# Minibinder mutations against an HD domain-containing protein

The target is an HD domain-containing protein from the Terrabacteria group.

Target sequence: VPDSSLCKKATELVLELSPKFLFNHCLRTYKFGGLLAQREAMKFDPELFYLGAIFHDLGLTERCDHGHSFEVDSANAADEFLTHHGYPKEKIDIVREAIVLHTSVLAEEKQPEIALVHFGAGFDVGAFH

Starting binder sequence: MTEKELRGLLTFLLSQVAATMQALADGAPEEDAMKVAGRLIRAVNALEKEIERQGYRVEDFLQ

The predicted pose of the binder on its target:
């Protein structure tokens, strides 16, 4: 977990809202994406990447499921939290895009934080061979 | 949306359903795992309808 007050608060929210196995998946998403970034010498903003990873499946929870695609519901939940805490809009937009695209190969063409959430989540669920 | 993009999405979603079922087998509370799986399956069903709407057959993606 990045050493930031915002990341610690985000972690607490996601832990509260998510079943343990789903929360652990989100943590492993950050861990696996970080290992890939390290191996490939990728530069990235750890806070943006972490926020994308930790929030990316909130739409699969009872509290955050509002009937849109779970990627969109996750992004909207992240947006609400980050907006409440005064996070800059440009950074919120990056986190939203990481979450919306995390299931899509299109994330691979995007900035590192977006691509890394996709890679980490896909690696964890076994989508890549 | 290209065939490759649709196939990638389906693979991702089905892999996550399988990972959720593995969590259930590993002792996750059944109600929690089944609710998460249900939301993922809702996404799978929507994607399968989109695959067919674009003129593909879902069974061709499952092989």
């Amino acid at each position: 977990v990045p050493d930031s007050s915002l990341c610690k608060k985000a972690t607490e929210l996601v832990l509260e809202l998510s079943p343990k196995f789903l929360f652990n998946h989100c943590l492993r998403t950050y861990k696996f994406g970080g290992l890939l970034a390290q191996r490939e010498a990728m530069k990235f903003d750890p806070e943006l990447f972490y926020l994308g990873a930790i929030f990316h499946d909130l739409g699969l929870t009872e509290r955050c499921d509002h009937g849109h695609s779970f990627e969109v519901d996750s992004a909207n939940a992240a947006d609400e939290f980050l907006t409440h805490h005064g996070y800059p809009k440009e950074k919120i937009d990056i986190v939203r895009e990481a979450i919306v695209l995390h299931t899509s190969v299109l994330a691979e063409e995007k900035q590192p934080e977006i691509a890394l959430v996709h890679f980490g989540a896909g690696f964890d669920v076994g989508a890549f061979h | 949306m290209t065939e490759k993009e649709l196939r990638g999405l389906l693979t991702f979603l089905l892999s996550q359903v399988a990972a959720t079922m593995q969590a259930l087998a590993d002792g996750a509370p059944e109600e929690d795992a089944m609710k998460v799986a249900g939301r993922l399956i809702r996404a799978v069903n929507a994607l399968e309808k989109e695959i067919e709407r674009q003129g593909y057959r879902v069974e061709d993606f499952l092989q």

All structures and binding outcomes here are computed predictions, not measurements.

## L9E, F12K and K35E

The starting binder is the first working design. In its first helix, L9 rests on target T103 and S104, and F12 nestles among target H102, T103, H118, A121 and G122. K35, in the second helix, forms a salt bridge with target E62. Together, the mutations are predicted to weaken binding sharply, and no reliable pose emerges. Burying a lysine and facing E62 with a like charge could both be costly.

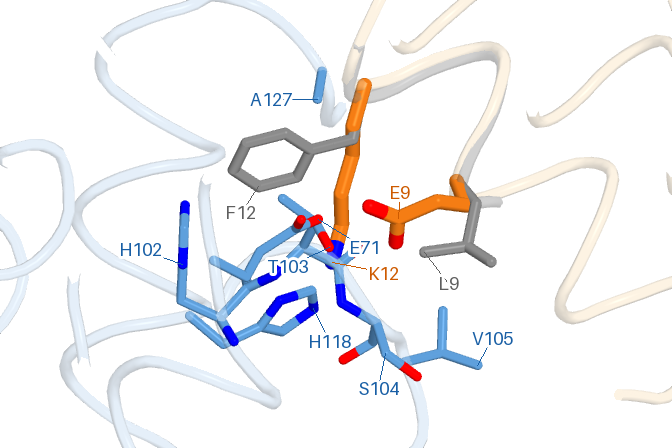
F12K and L9E overlaid on the working design's pose near target H102, T103 and H118, with old side chains gray, new ones orange and target residues blue. Only one of the repeated predictions is pictured each time, with dashes for its possible hydrogen bonds; the text follows the consensus of the predictions, so the two can differ.

## L9E, A28D and R42E

Binder L9 touches target T103 and S104, loop residue A28 grazes target F21, and R42 pairs with target D65. This variant scores far below the working design. Its placement is uncertain, but the added carboxylates plausibly clash with an acidic surface, which includes D65.

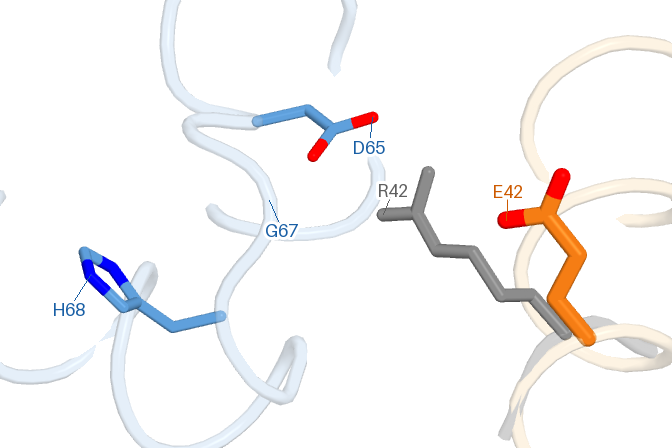
R42E superimposed on the working design's pose, beside target D65, G67 and H68.

## F12Y, Q16N and D32G

Binder F12 fills the pocket by target H102 and H118, Q16 hydrogen-bonds to target D57 and touches V125, and D32 lies against target P19. The combination is predicted to destabilize the complex severely. With no dependable pose, the cause is unclear, though the pocket may lack room for tyrosine's hydroxyl.

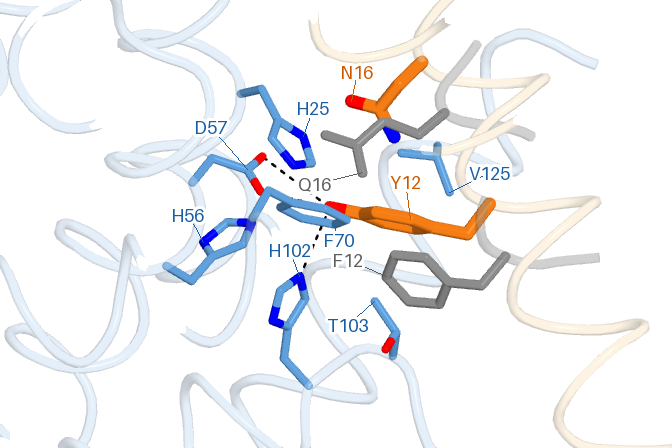
F12Y and Q16N with target D57, H102, T103 and V125.

## S15Q, D32F and V36Y

Binder S15 contacts target V125 and A127, D32 meets target P19, and V36 sits against target F21 and L60. Predicted binding is much weaker, and the model cannot place the binder with confidence. Each replacement is larger, so crowding is a reasonable guess.

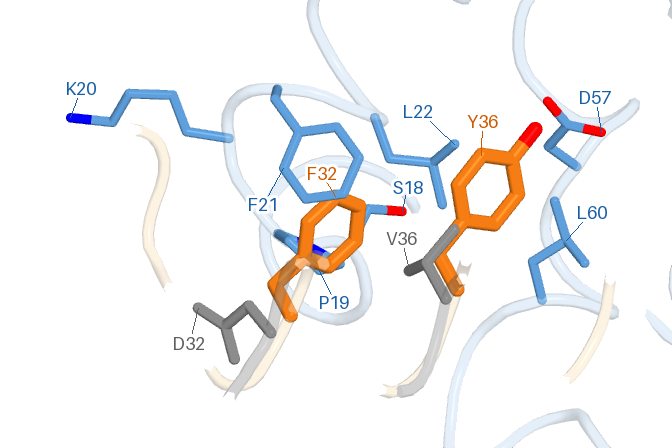
V36Y and D32F laid onto the working design's pose, near target P19, F21 and L60.

## V36I, R39H and R42K

In the second helix, V36 touches target F21 and L60, and R42 pairs with target D65. Between them, R39 lies along target L60, E62 and D65, hydrogen-bonding to the L60 backbone and forming a salt bridge with D65. The variant scores far below the working design and has no settled pose. Losing both arginines may leave D65 poorly paired.

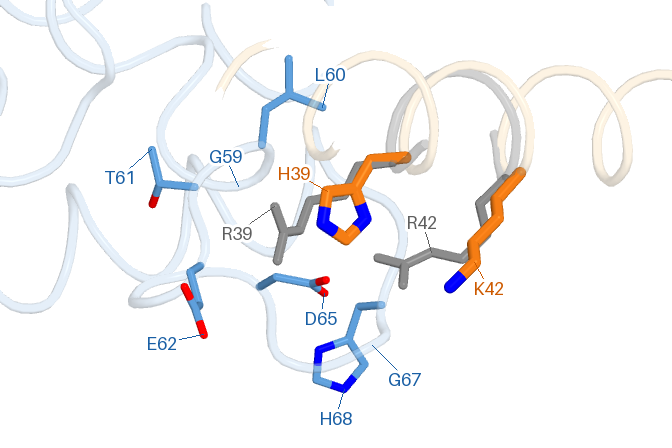
R39H and R42K overlaid on the working design's pose, with target L60, E62 and D65.

## R39H

Here only binder R39 changes, the residue linking the target's L60 backbone to D65. This mutation is predicted to weaken binding drastically, leaving no trustworthy pose. Histidine is shorter and mostly neutral, so it probably cannot supply arginine's reach or charge. R39H alone could account for the previous result.

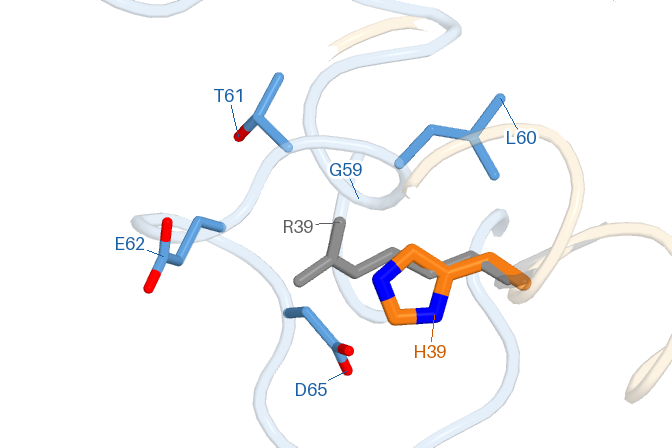
R39H superimposed on the working design's pose, beside target L60, E62 and D65.

## A23F, K35H and R39P

Binder A23 touches target F21, K35 pairs with target E62, and R39 holds target L60 and D65. The model predicts a greatly destabilized complex and finds no clear placement. Both salt bridges are probably lost, and proline may also disrupt the second helix.

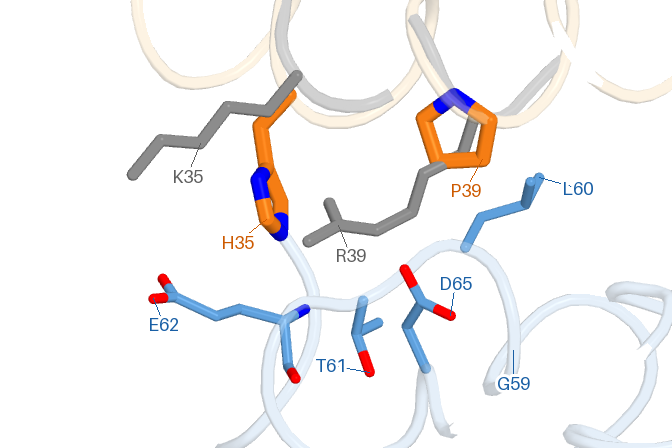
R39P and K35H laid onto the working design's pose, near target L60, E62 and D65.

## S15D, Q16M and R42K

Binder S15 lies on target V125 and A127, Q16 bonds to target D57, and R42 pairs with target D65. This variant scores well below the working design, a large drop. D15 keeps V125 but loses A127, M16 touches target F70 and V125 without the hydrogen bond, and K42 finds no lasting partner. The lost salt bridge and a charge beside nonpolar V125 may both contribute.

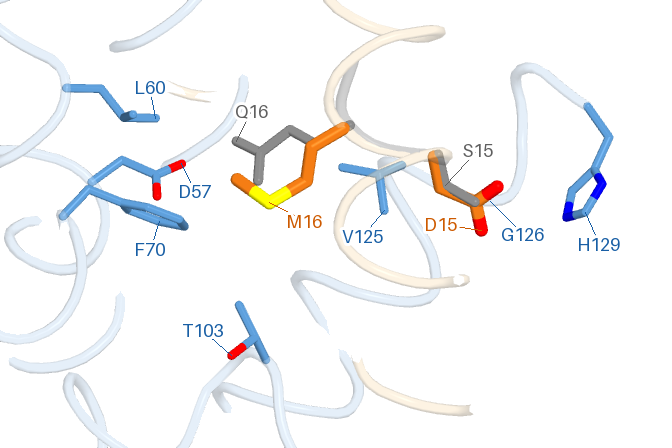
Q16M and S15D with target D57, F70 and V125.

## A19S

Binder A19, in the first helix, rests against target V125. Predicted binding is essentially unchanged. Serine keeps the contact, probably because it is nearly as small as alanine, but alanine stays in the working design.

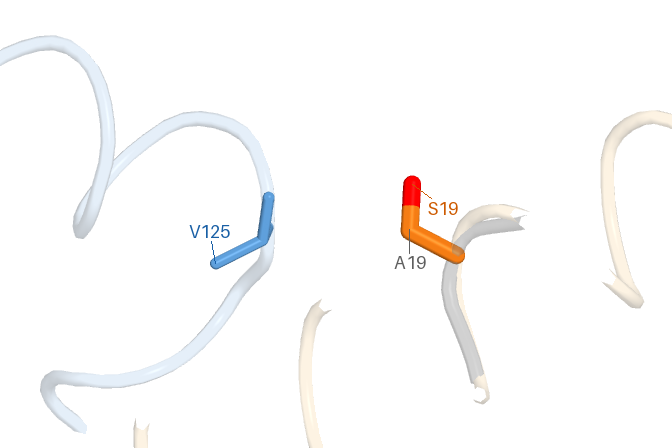
A19S beside target V125.

## F12G, Q16I and R42N

Binder F12 occupies the pocket at target H102 and H118, while Q16 and R42 engage target D57 and D65, respectively. These mutations are predicted to destabilize the complex greatly, and the pose is unresolved. Glycine would empty the pocket and loosen the helix, although the other changes may share the cost.

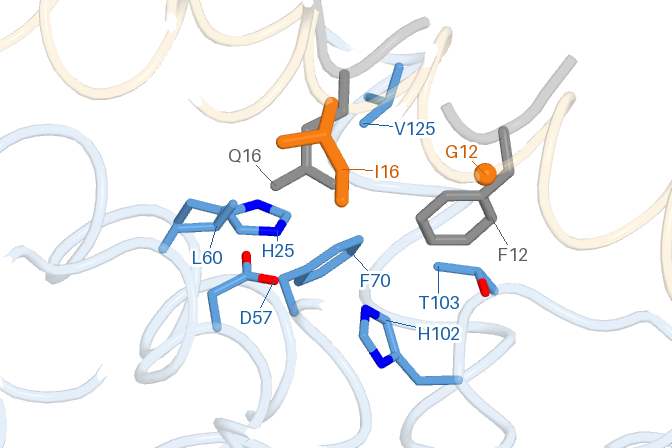
F12G and Q16I with target D57, F70, H102 and V125.

## L13S, R39W and R42K

Binder L13 leans on target F70, and R39 and R42 both pair with target D65. The variant falls far below the working design in score, with no credible pose. Serine offers F70 little nonpolar surface, and tryptophan cannot form a salt bridge, so either could be responsible.

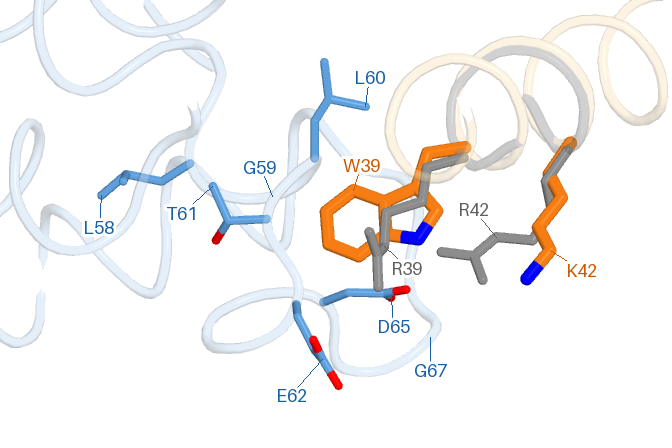
R39W and R42K overlaid on the working design's pose, near target L60, E62 and D65.

## R39Y

Binder R39, which bonds to the target's L60 backbone and D65, is again changed alone. Tyrosine is predicted to weaken binding severely, and the binder has no reliable position. As with histidine, a ring that can donate a hydrogen bond seems a poor substitute for a flexible, positively charged side chain.

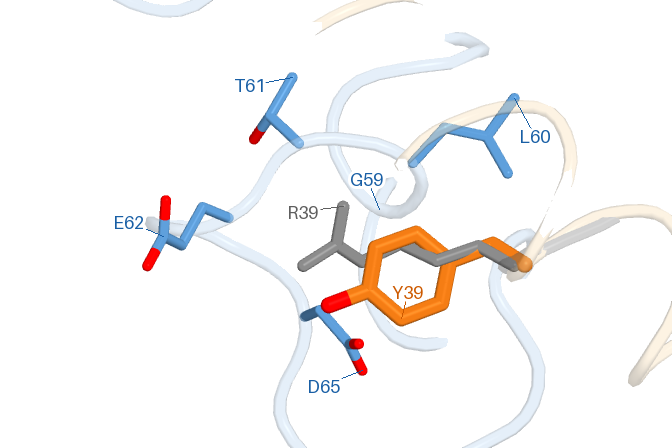
R39Y superimposed on the working design's pose, with target L60, E62 and D65.

## L9I, F12N and D32G

Binder L9 touches target T103 and S104, F12 sits in the neighboring pocket, and D32 contacts target P19. This set scores far below the working design and yields no convincing pose. Small, polar asparagine probably fills the pocket poorly, but its effect cannot be separated from the others.

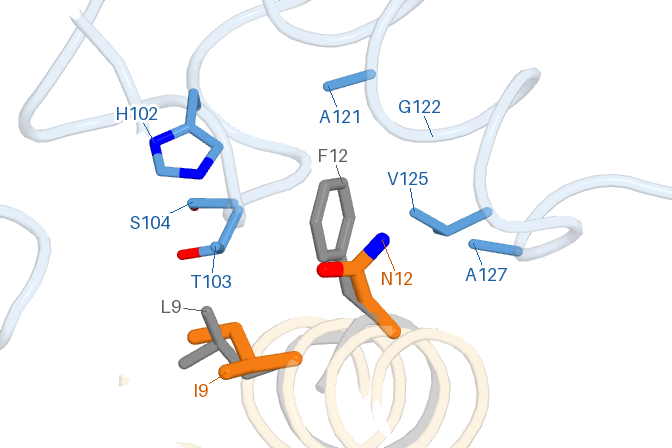
F12N and L9I laid onto the working design's pose, near target H102, T103 and A121.

## L9K

The only change is at binder L9, which rests on target T103 and S104. Lysine is predicted to strengthen binding, and this variant becomes the working design. K9 keeps the T103 contact, loses S104 and forms a salt bridge with target E71. Its hydrocarbon stem likely preserves some packing while its amine reaches the acid. The same acid may have repelled glutamate in the earlier L9E variants.

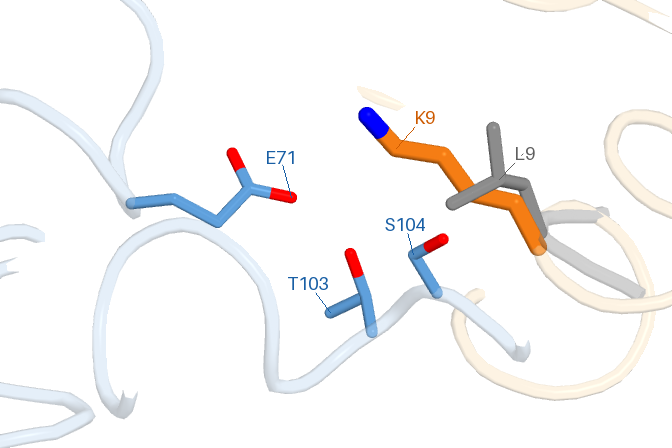
L9K with target E71, T103 and S104.

## G8A

Binder G8, in the first helix, only brushes target T103 and V105. The variant scores level with the working design and is not kept. Alanine just grazes V105, suggesting that a methyl group adds little here.

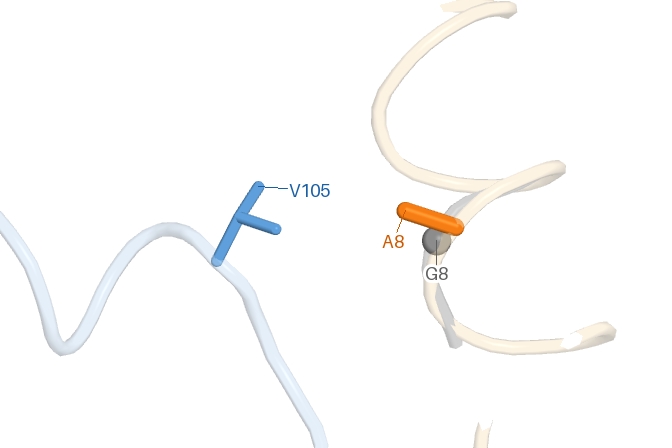
G8A beside target V105.

## K4Y, G38A and E52R

Binder K4 is in the first helix and G38 and E52 are in the second, none in lasting contact with the target. Together, the mutations are predicted to stabilize the complex, and all three join the working design. Y4 now lies against target V105, while A38 and R52 still have no steady partner. The ring may extend the nonpolar interface, alanine may steady the helix, and arginine may make the overall charge more favorable, but no variant separates these effects.

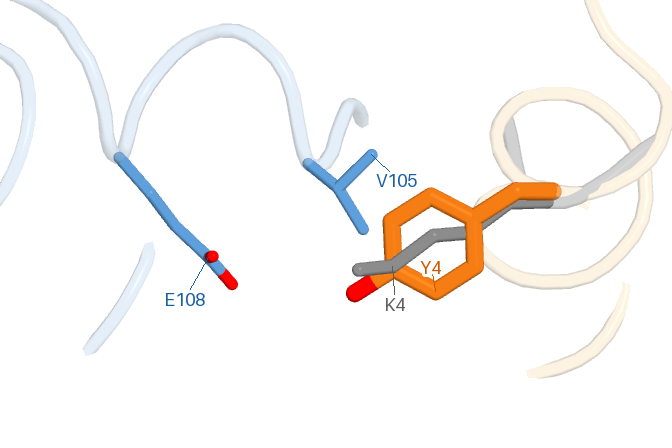
K4Y near target V105 and E108.

## Q16H

Binder Q16 hydrogen-bonds to target D57 and touches V125. With histidine, predicted binding holds about steady, and glutamine is retained. H16 keeps the V125 contact without the hydrogen bond. That bond therefore seems dispensable, and its loss alone is unlikely to explain the earlier drops involving position 16.

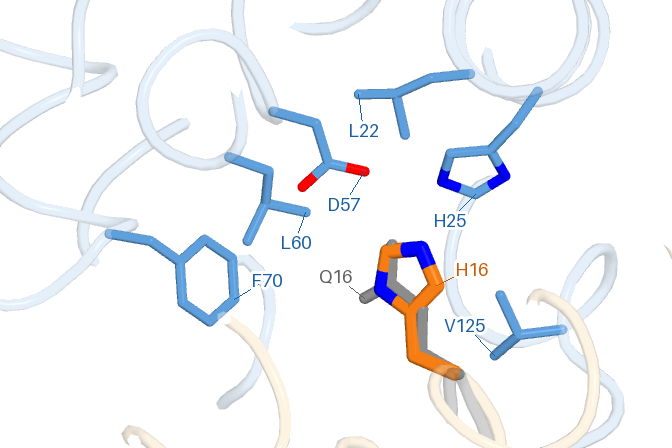
Q16H with target D57, F70 and V125.

## Y4W, A28I and A43S

In the working design, Y4 touches target V105, A28 touches target F21, and A43 touches target F70. The variant scores about the same and is not carried forward. Each new residue keeps its partner. Elsewhere, binder D32 gains contact with F21 as A23 and A33 lose it, and binder E5 loses V105. The packing appears to shift without a net gain.

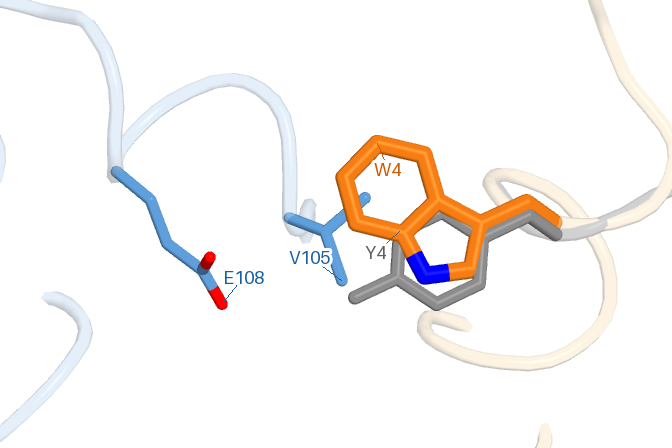
Y4W near target V105 and E108.

## D32L, V36L and R39M

Binder D32 meets target P19, V36 contacts target F21 and L60, and R39 bonds to target L60 and D65. These mutations are predicted to weaken binding greatly. L32 keeps P19, and L36 adds target L22 to its contacts, but binder T20 loses F21. M39 still touches L60 and D65, with neither hydrogen bond nor salt bridge. Given the single mutations at position 39, losing arginine is the likeliest cause.

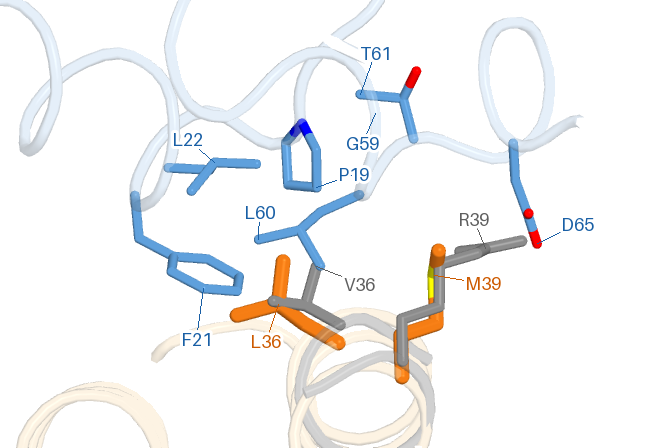
R39M and V36L with target F21, L22, L60 and D65.

## The resulting design

The best design carries K4Y, L9K, G38A and E52R. It scores far above the starting binder, and its interface is predicted with confidence.

Final binder sequence: MTEYELRGKLTFLLSQVAATMQALADGAPEEDAMKVAARLIRAVNALEKEIRRQGYRVEDFLQ

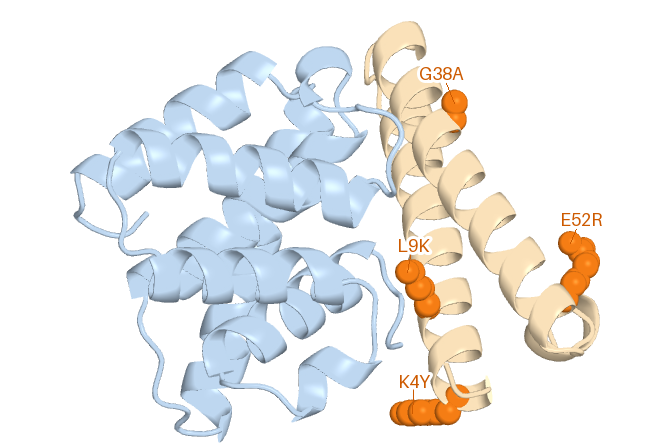
The final complex, with the target pale blue, the binder pale orange and side chains that differ from the start as orange spheres.

## What the predictions favor

The predictions favor positive side chains facing the target's acids. The clearest evidence is for binder R39, which bonds to the target's L60 backbone and D65, and K9, which reaches target E71. Binder K35 and R42 add salt bridges to target E62 and D65, though neither is tested alone.

Nonpolar packing supplies much of the remaining modelled interface. Binder F12 fills the pocket by target H102 and H118, L13 and L40 cover target F70, and V36 meets target F21 and L60. Every variant replacing F12 or V36 scores far lower, always alongside other mutations. An aromatic residue at binder position 4 suits target V105, small residues fit position 19, and position 16 accepts glutamine or histidine.

The predictions argue most firmly against replacing R39. More tentatively, they disfavor acids at binder positions 9, 35 and 42, and small or polar residues in place of F12.